# A nanobody on a RelE-family toxin: substitutions at the interface

The surface that this binder covers is a mostly greasy helical face with acidic residues around it, next to a strand whose backbone is open to hydrogen bonding. It belongs to a type II toxin-antitoxin system mRNA interferase toxin of the RelE/StbE family, from Lactobacillaceae. Toxins of this kind cut messenger RNA. The binder is a nanobody, a single antibody domain that makes contact largely through three loops, CDR1 to CDR3. All structures and binding outcomes described here come from computation; none has been measured at the bench.

Target sequence: MKVFKTKQFDKNFQKYVRSDGDKEKFIQALLILTDGRKLPKNEYHDHQLLHQRNGVRDFHLASDLVVVYYRIIEDRIEFLDVGPHSKVFKKFRKF

Starting binder sequence: QVQLVESGGGLVQAGGSLRLACIASGRYFSRLGMAWFRQAPGKEREFVAAINRNGGSTYYGESVKGRFTISRDNAKNTVYLQMNRLKPEDTAVYFCAAGPFNVHNVADEESPFFWGQGTQVTVSS

Backbone model:
């Protein structure tokens, strides 16, 4: 499984993913996803983002810290953004 | 406590050798791929070498191939860069980096998620 990320993700990862706990939880998620497995829903609340392209999903690192990613099953993952709910969902919500 | 810390940089004469180390602190780093990048003043950051999580595959930038050797010790959460036959153009800040990447794609497609602060290597003539 190949893993990509946007420049927007890189910038916001440095800005918002600051605590050791958030970093560890992200690394664990990264390892699960690269192994081709689904994230545990009870831990990450991983789900498809409605009103987005097929394969756009999000998961939580903390109560107000969300990662948005795009997944093509058995091919690749692209991390699109990370940050607080209000900031991230403004960009990814379509009405 | 979740960080990459480089050591072993310094001043060396051309033709000499240095060994860099990168100690990863954090629960899961032994399960990530590791890489070295370098940046000379006024230049873009350049891929140097990468190693997969179990040490079975390595990849080198063309300018260092045959002179540098990347290795890892997962029991110590440490990755090494053995640099031989150093040239003045090897002068740079060397960065350790971590990600889930295949070694072939580190420079182009699978950029690292975590970076160290860097260690200076200076090669004098």
């Amino acid at each position: 499984m190949k893993v990509f990320k946007t420049k927007q993700f890189d910038k916001n990862f440095q800005k918002y993913v600051r605590s050791d706990g958030d970093k560890e939880k992200f690394i664990q998620a990264l390892l699960i996803l690269t192994d081709g497995r689904k994230l545990p829903k009870n831990e990450y609340h991983d789900h498809q983002l409605l009103h987005q392209r097929n394969g756009v999903r999000d998961f939580h690192l903390a109560s107000d810290l969300v990662v948005v990613y795009y997944r093509i099953i058995e091919d690749r993952i692209e991390f699109l953004d990370v940050g607080p709910h209000s900031k991230v969902f403004k960009k990814f919500r379509k009405f | 406590q979740v960080q990459l810390v480089e050591s072993g940089g310094g001043l060396v004469q051309a033709g000499g050798s240095l060994r860099l180390a990168c100690i990863a602190s954090g629960r899961y780093f032994s399960r990530l791929g590791m890489a070295w990048f370098r940046q000379a003043p006024g230049k873009e950051r350049e891929f140097v070498a990468a190693i997969n999580r179990n040490g079975g595959s390595t990849y080198y930038g063309e300018s260092v191939k045959g002179r540098f050797t990347i290795s890892r010790d997962n029991a110590k959460n440490t990755v090494y860069l053995q640099m031989n036959r150093l040239k003045p153009e090897d002068t740079a800040v060397y960065f350790c980096a971590a990600g889930p990447f295949n070694v072939h794609n580190v420079a182009d497609e699978e950029s690292p998620f975590f970076w160290g602060q860097g260690t200076q290597v200076t090669v004098s003539s």

Residues are numbered sequentially along each chain as shown, not by an antibody scheme. In the starting model, the binder's CDR3 does much of the work. Phe113 sits among the target's Val3, Lys5, Phe9, Phe26, Leu30 and Phe79, while Phe114 lies against Phe13, Lys23 and Ile27. Pro100 covers Val3, Leu30 and Thr34. From CDR1, Tyr28, Phe29, Arg31 and Leu32 line the target helix around Ile27 and Leu31, and the backbone of Arg27 bonds to Glu24. Arg53 in CDR2 forms a salt bridge with Asp35. At the edge, framework residues Gln1 and Val2 meet Asp20.

Each round below tests a change on the running best, which is at first the starting design.

**Round 1.** The substitution is Pro112Leu, in the binder's CDR3. Its predicted effect on binding is neutral, so Pro112 stays. The residue's contact is a hydrogen bond from its own backbone to target Lys5, and Leu112 keeps it. That probably explains the result: the side chain changes, but the bond does not depend on it. Small shifts in packing elsewhere, some gained and some lost, bring no net change.

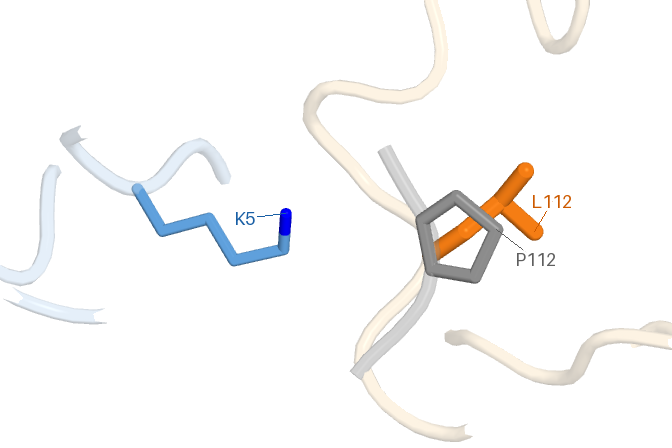
Close-up of Pro112Leu, with the old side chain gray, the new one orange and target residue Lys5 blue. Dashes in these pictures mark polar contacts in a single prediction; the text counts only contacts that most of the models share.

**Round 2.** Next door in CDR3, the substitution is Ser111Lys. It leaves the binder's modelled hold on the target as it was, versus the running best, and Ser111 is kept. The serine only grazes target Lys5; the lysine grazes Lys5 and Val3. A positive charge near a target lysine offers no obvious attraction, and contact this light probably matters little either way.

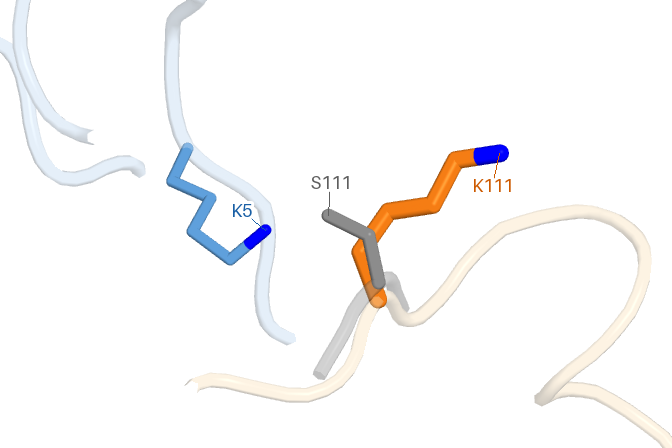
Close-up of Ser111Lys, with target residue Lys5.

**Round 3.** The substitution is Tyr28Glu, in CDR1. Predicted binding strength for this variant seems level with the running best, so Tyr28 remains. The tyrosine lies on the target's Ile27, Gln28 and Leu31 and hydrogen-bonds to Gln28. Glu28 loses that bond and the Leu31 contact, and places its negative charge near Glu24. In the same model, the binder's Arg27 gains a salt bridge with Glu24, which may offset the loss.

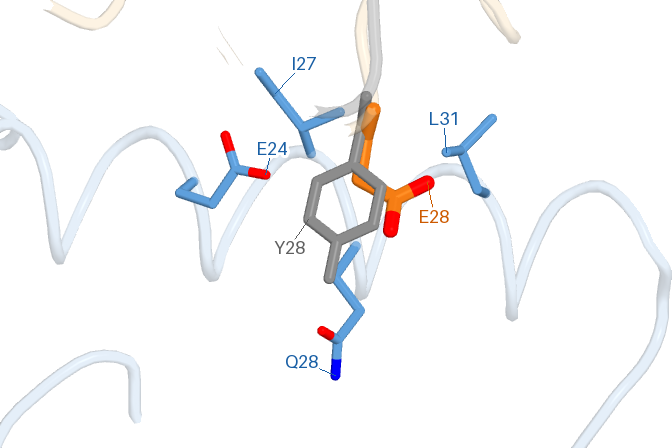
Close-up of Tyr28Glu, with target residues Glu24, Ile27, Gln28 and Leu31.

**Round 4.** The substitution is Phe113Gln, at the center of the CDR3 contact. The variant's predicted binding to the target falls far below the running best, and Phe113 stays. The phenylalanine fills a greasy site made by Val3, Phe9, Phe26, Leu30 and Phe79, along with Lys5. With glutamine, the model finds no placement it can trust, so the new contacts cannot be read. The likely reason is polarity: an amide is a poor substitute for an aromatic ring among such neighbors.

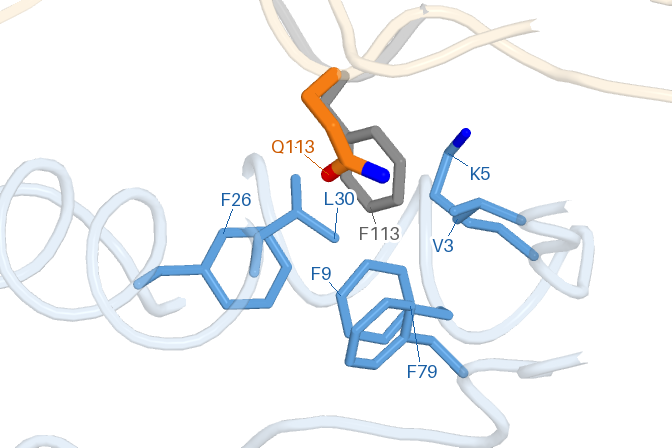
Close-up of Phe113Gln, with target residues Val3, Lys5, Phe9, Phe26, Leu30 and Phe79.

**Round 5.** Two substitutions come together, Leu32Lys in CDR1 and Phe113Leu in CDR3. Binding-wise, the Leu32Lys/Phe113Leu variant is predicted to be severely impaired, and neither change is carried forward. Leu32 rests on the target's Ile27 and Leu31, and Phe113 occupies its greasy site. Again the model gives no reliable pose. A charged lysine on a greasy patch and a smaller side chain at 113 could each do harm, but this round cannot divide the blame.

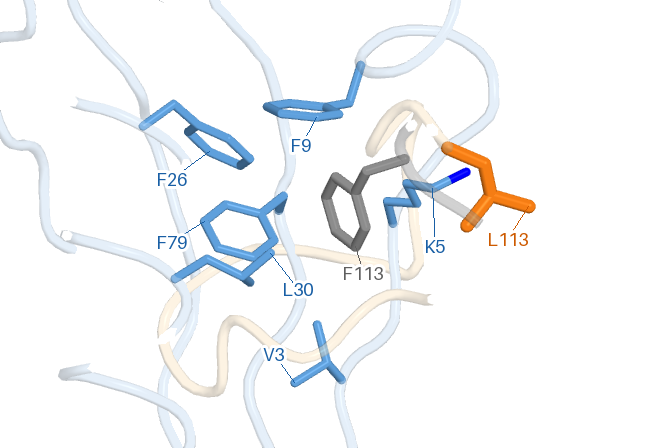
Close-up of Phe113Leu from the double variant, laid onto the earlier design's pose, with target residues Val3, Lys5, Phe9, Phe26, Leu30 and Phe79.

**Round 6.** Another pair is tested, Tyr28Ser in CDR1 and Asn105Trp in CDR3. Relative to the running best, Tyr28Ser/Asn105Trp makes the modelled interaction with the target neither stronger nor weaker, so both original residues stay. Ser28 keeps contact with Ile27 and hydrogen-bonds to Glu24 and Gln28, but no longer reaches Leu31. Trp105 lies over Met1 and Lys2, where Asn105 only brushed Lys2. Binder Leu32 loses its Leu31 contact. Gains and losses may cancel, though the pair hides what each change does alone.

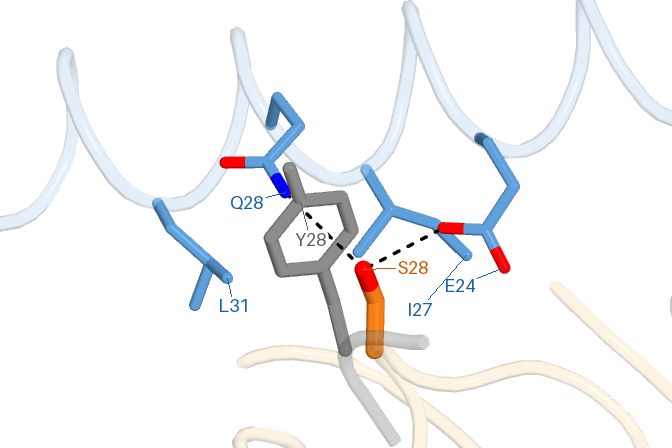
Close-up of Tyr28Ser, with target residues Glu24, Ile27, Gln28 and Leu31.

**Round 7.** The substitution is Ser111Ala, in CDR3. The predicted effect on binding is neutral, and Ser111 is retained. Alanine touches target Lys5 as lightly as serine does. Losing the hydroxyl therefore seems to cost nothing, which fits the indifference to lysine at this position.

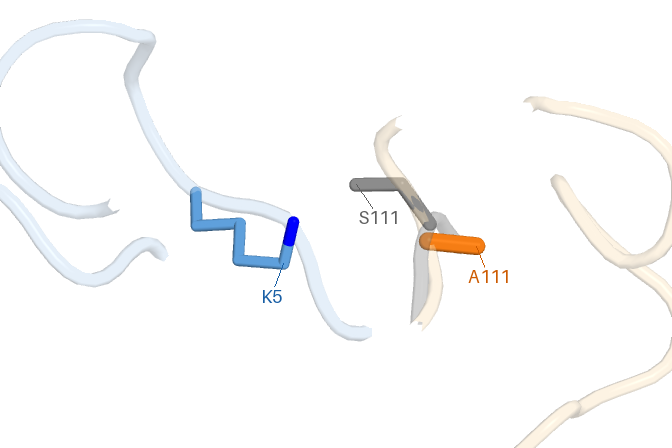
Close-up of Ser111Ala, with target residue Lys5.

**Round 8.** The substitution is Glu110Arg, in CDR3. It leaves the binder's modelled hold on the target tighter, versus the running best, and Arg110 is carried forward. Glu110 has no steady contact with the target, whereas the backbone of Arg110 bonds to Lys5. Binder His104 also comes to rest on Lys2. The added backbone bond may contribute to the gain, but these contacts do not show what the arginine side chain itself adds.

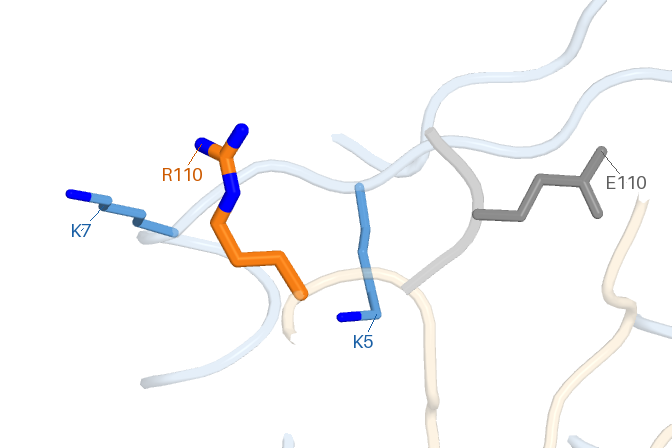
Close-up of Glu110Arg, with the old binder laid onto the new pose and target residues Lys5 and Lys7.

**Round 9.** The substitution is Phe113Leu, now on its own in the Arg110 background. Predicted binding strength for this variant seems far lower than for the running best, so Phe113 stays. Leu113 still touches Lys5, Phe26 and Leu30 but gives up Val3, Phe9 and Phe79. At the edge, Val2 loses its contacts with Asp20. Leucine is greasy too, so the likely shortfall is size and aromaticity: it is too small to cover what the ring covers.

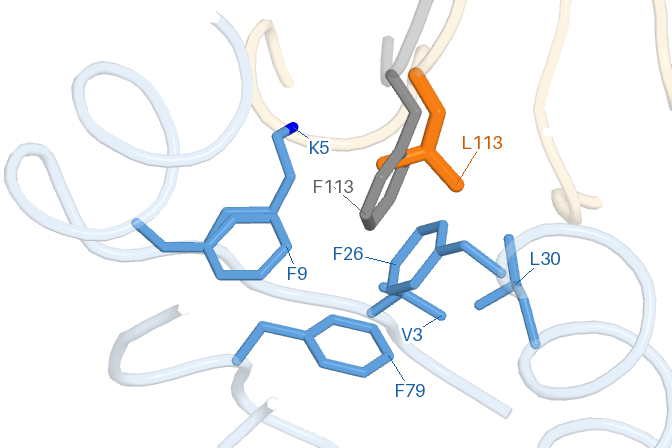
Close-up of Phe113Leu, with target residues Val3, Lys5, Phe9, Phe26, Leu30 and Phe79.

**Round 10.** The substitution is Arg53Lys, in CDR2. The variant's predicted binding to the target underperforms the running best, and Arg53 is kept. Arginine pairs with Asp35 in a salt bridge; lysine has the same charge but makes no steady contact. Losing that pairing probably accounts for much of the drop. Leu32 also loses Ile27, and His104 loses Lys2.

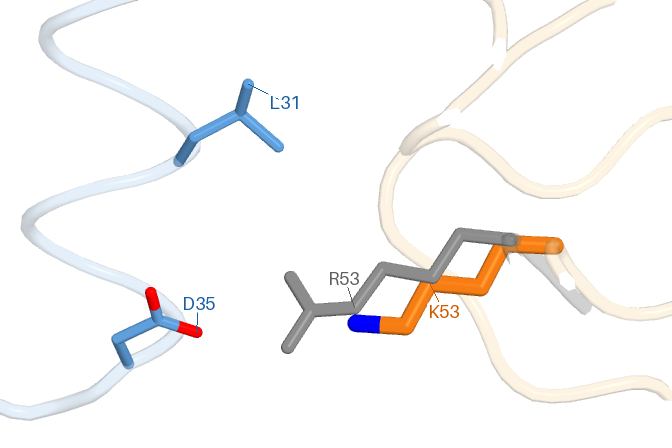
Close-up of Arg53Lys, with target residues Leu31 and Asp35.

**Round 11.** The substitution is Tyr28Gly, in CDR1. Binding-wise, the variant is predicted to be improved, and Gly28 joins Arg110 in the running best. The contacts do not explain this. Tyr28 lies on Ile27 and Gln28 and hydrogen-bonds to Gln28, while Gly28, with no side chain, merely brushes Ile27 and Leu31. The model favors the residue that touches less.

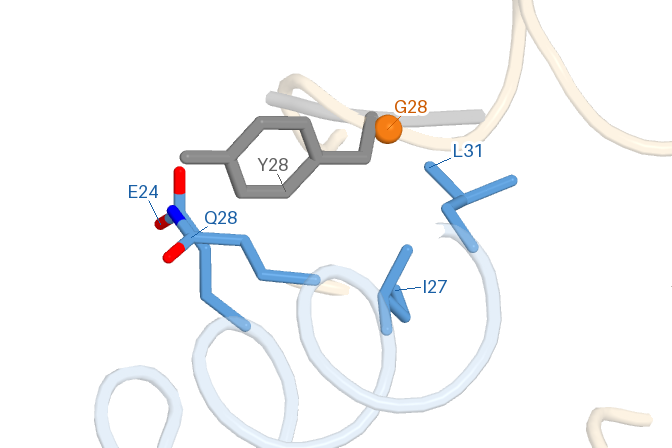
Close-up of Tyr28Gly, with target residues Glu24, Ile27, Gln28 and Leu31.

**Round 12.** The substitution is Gly28Leu, at the same position. Relative to the running best, it makes the modelled interaction with the target neither stronger nor weaker, so Gly28 stays. Leu28 settles on Ile27, Gln28 and Leu31, but neighboring Leu32 loses its own contact with Leu31. One greasy contact may simply be replacing another.

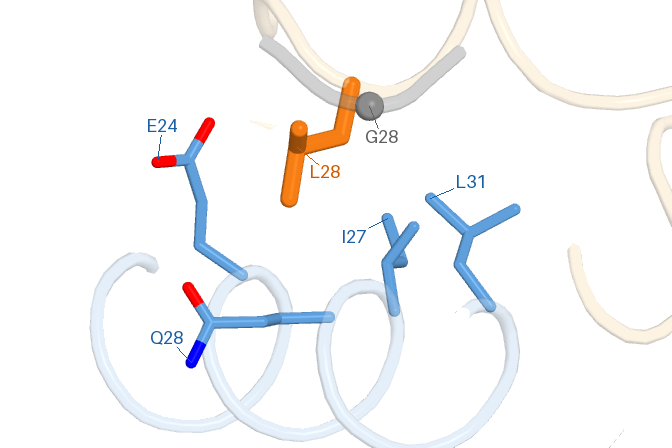
Close-up of Gly28Leu, with target residues Glu24, Ile27, Gln28 and Leu31.

**Round 13.** The substitution is His104Gln, in CDR3. Its predicted effect on binding is neutral, and His104 remains. Neither side chain holds a steady contact with the target in this background, so a flat result is unsurprising.

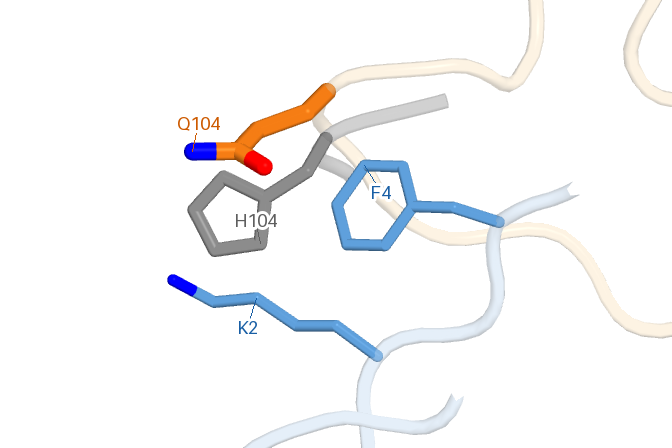
Close-up of His104Gln, with target residues Lys2 and Phe4.

**Round 14.** The substitution is Gly28Thr, in CDR1. It leaves the binder's modelled hold on the target much looser, versus the running best, and Gly28 is kept. On paper Thr28 gains, with a hydrogen bond to Glu24 and contact with Ile27. Nothing in the listed contacts accounts for so large a loss.

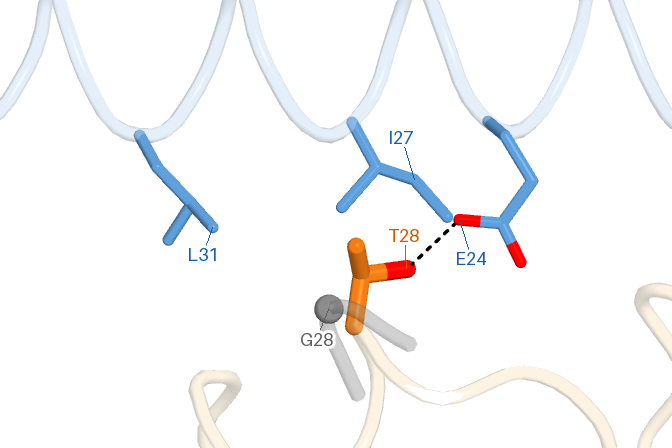
Close-up of Gly28Thr, with target residues Glu24, Ile27 and Leu31.

**Round 15.** The substitution is Leu32Ser, in CDR1. Predicted binding strength for this variant seems far lower than for the running best, so Leu32 stays. The leucine packs against target Leu31, which the serine only grazes. A small polar side chain is probably a poor match for this greasy stretch of helix.

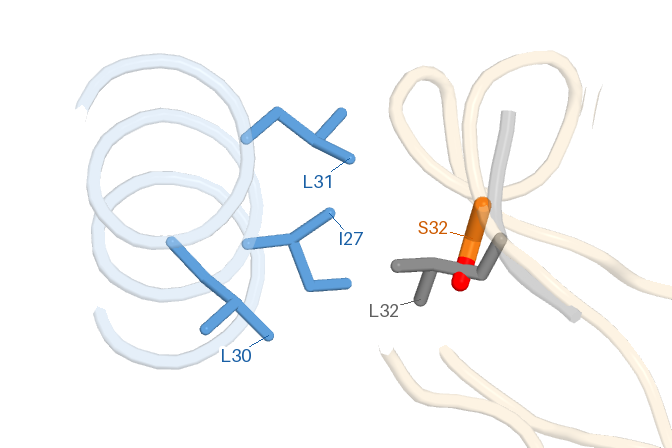
Close-up of Leu32Ser, with target residues Ile27, Leu30 and Leu31.

**Round 16.** Two CDR1 substitutions are combined, Gly28Thr and Leu32Ile. The Gly28Thr/Leu32Ile variant's predicted binding to the target underperforms the running best, and neither is adopted. Thr28 bonds to Glu24 through both backbone and side chain, and Asn105 gains contacts with Met1, Lys2 and Val3. Against that, Ile32 only skims Ile27, Leu30 and Leu31, and Pro100 loses Leu30 and Thr34. The weaker greasy contact may outweigh the new polar bonds. Thr28 does poorly alone as well, so the part played by Ile32 stays unclear.

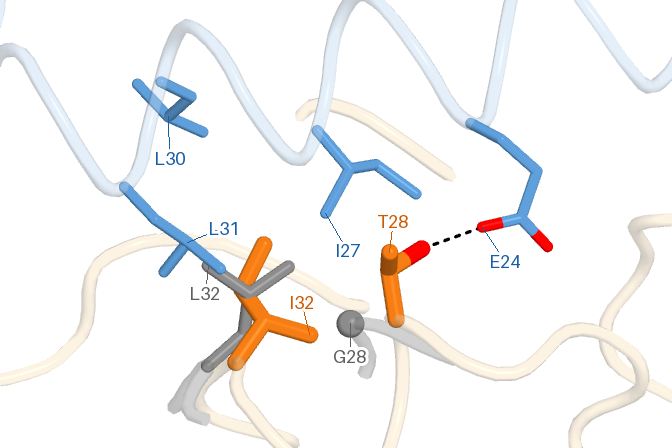
Close-up of Leu32Ile and Gly28Thr, with target residues Glu24, Ile27, Leu30 and Leu31.

**Round 17.** The substitution is Phe114Tyr, in CDR3. Binding-wise, the variant is predicted to be severely impaired, and Phe114 stays. Tyr114 keeps the contacts with Phe13, Lys23 and Ile27, and its side chain adds a hydrogen bond to the backbone of Lys23. Leu32, however, loses Leu31. That loss may contribute, but the contacts do not fully explain so large a drop from one added hydroxyl.

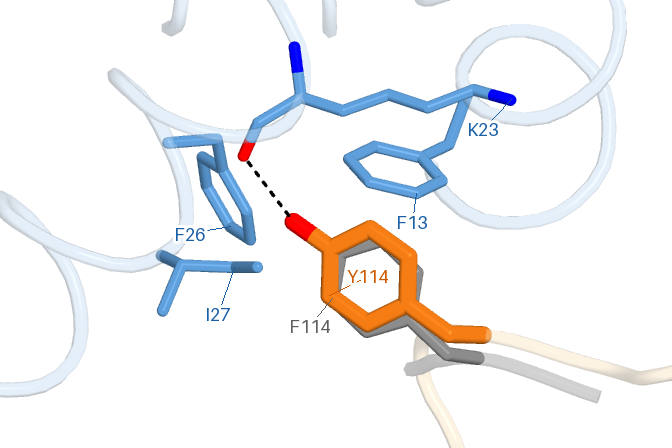
Close-up of Phe114Tyr, with target residues Phe13, Lys23, Phe26 and Ile27.

**Round 18.** Two substitutions come together, Phe29Leu in CDR1 and His104Gly in CDR3. Relative to the running best, Phe29Leu/His104Gly makes the modelled interaction with the target stronger, and both are carried forward. Leu29 rests on Ile27 just as Phe29 does, and position 104 has no steady contact before or after. The visible gains lie elsewhere: Gln1 reaches Asp20, Arg27 packs against Glu24, and Leu32 adds Leu30. These may help, but the pair does not reveal which change brings them.

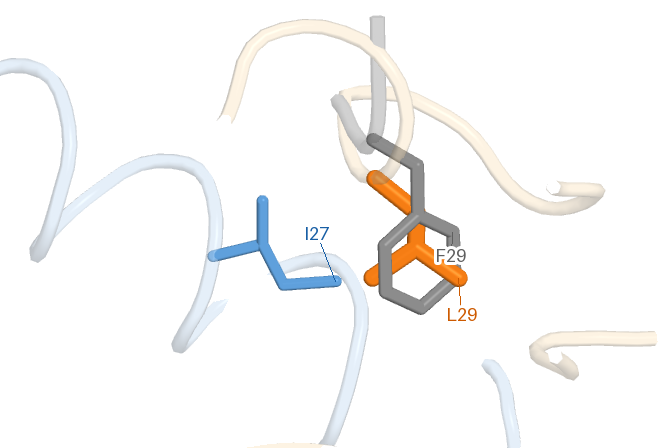
Close-up of Phe29Leu, with target residue Ile27.

The last running best is also the overall best. It carries Tyr28Gly, Phe29Leu, His104Gly and Glu110Arg, and its predicted binding is far stronger than that of the starting design.

Final binder sequence: QVQLVESGGGLVQAGGSLRLACIASGRGLSRLGMAWFRQAPGKEREFVAAINRNGGSTYYGESVKGRFTISRDNAKNTVYLQMNRLKPEDTAVYFCAAGPFNVGNVADERSPFFWGQGTQVTVSS

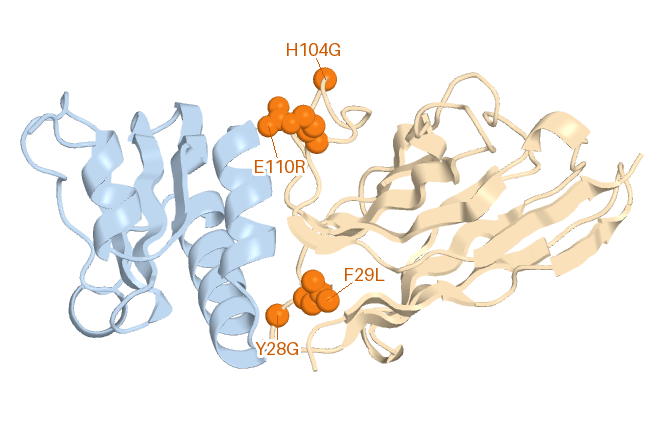
The whole final complex, with the target pale blue, the binder pale orange and the side chains that differ from the start shown as orange spheres.

What this target wants from a binder, as far as the predictions go, is a greasy core with well-placed charges around it. Position 113 needs phenylalanine: leucine alone is too small, and glutamine fares just as badly. Position 114 also favors phenylalanine, and even tyrosine is costly. At 32, leucine suits the Ile27, Leu30 and Leu31 stretch; serine is a poor choice, while lysine and isoleucine were tried only in combinations that lost ground.

Around that core, position 53 favors arginine for its salt bridge with Asp35, and lysine is not an equal replacement. Arginine is also favored over glutamate at 110. In the final model its side chain forms a salt bridge with Asp10 and bonds to the backbone of Lys5 and Thr6.

Position 28 warns against counting contacts. Glycine is favored over tyrosine, leucine matches glycine, and threonine does badly despite an extra hydrogen bond. Positions 111 and 112 look tolerant in the substitutions tried, with the backbone bond from 112 to Lys5 worth preserving. Leucine at 29 and glycine at 104 are favored as a pair, with their separate shares unknown. Above all, the predictions advise against putting polar or undersized side chains into the greasy core.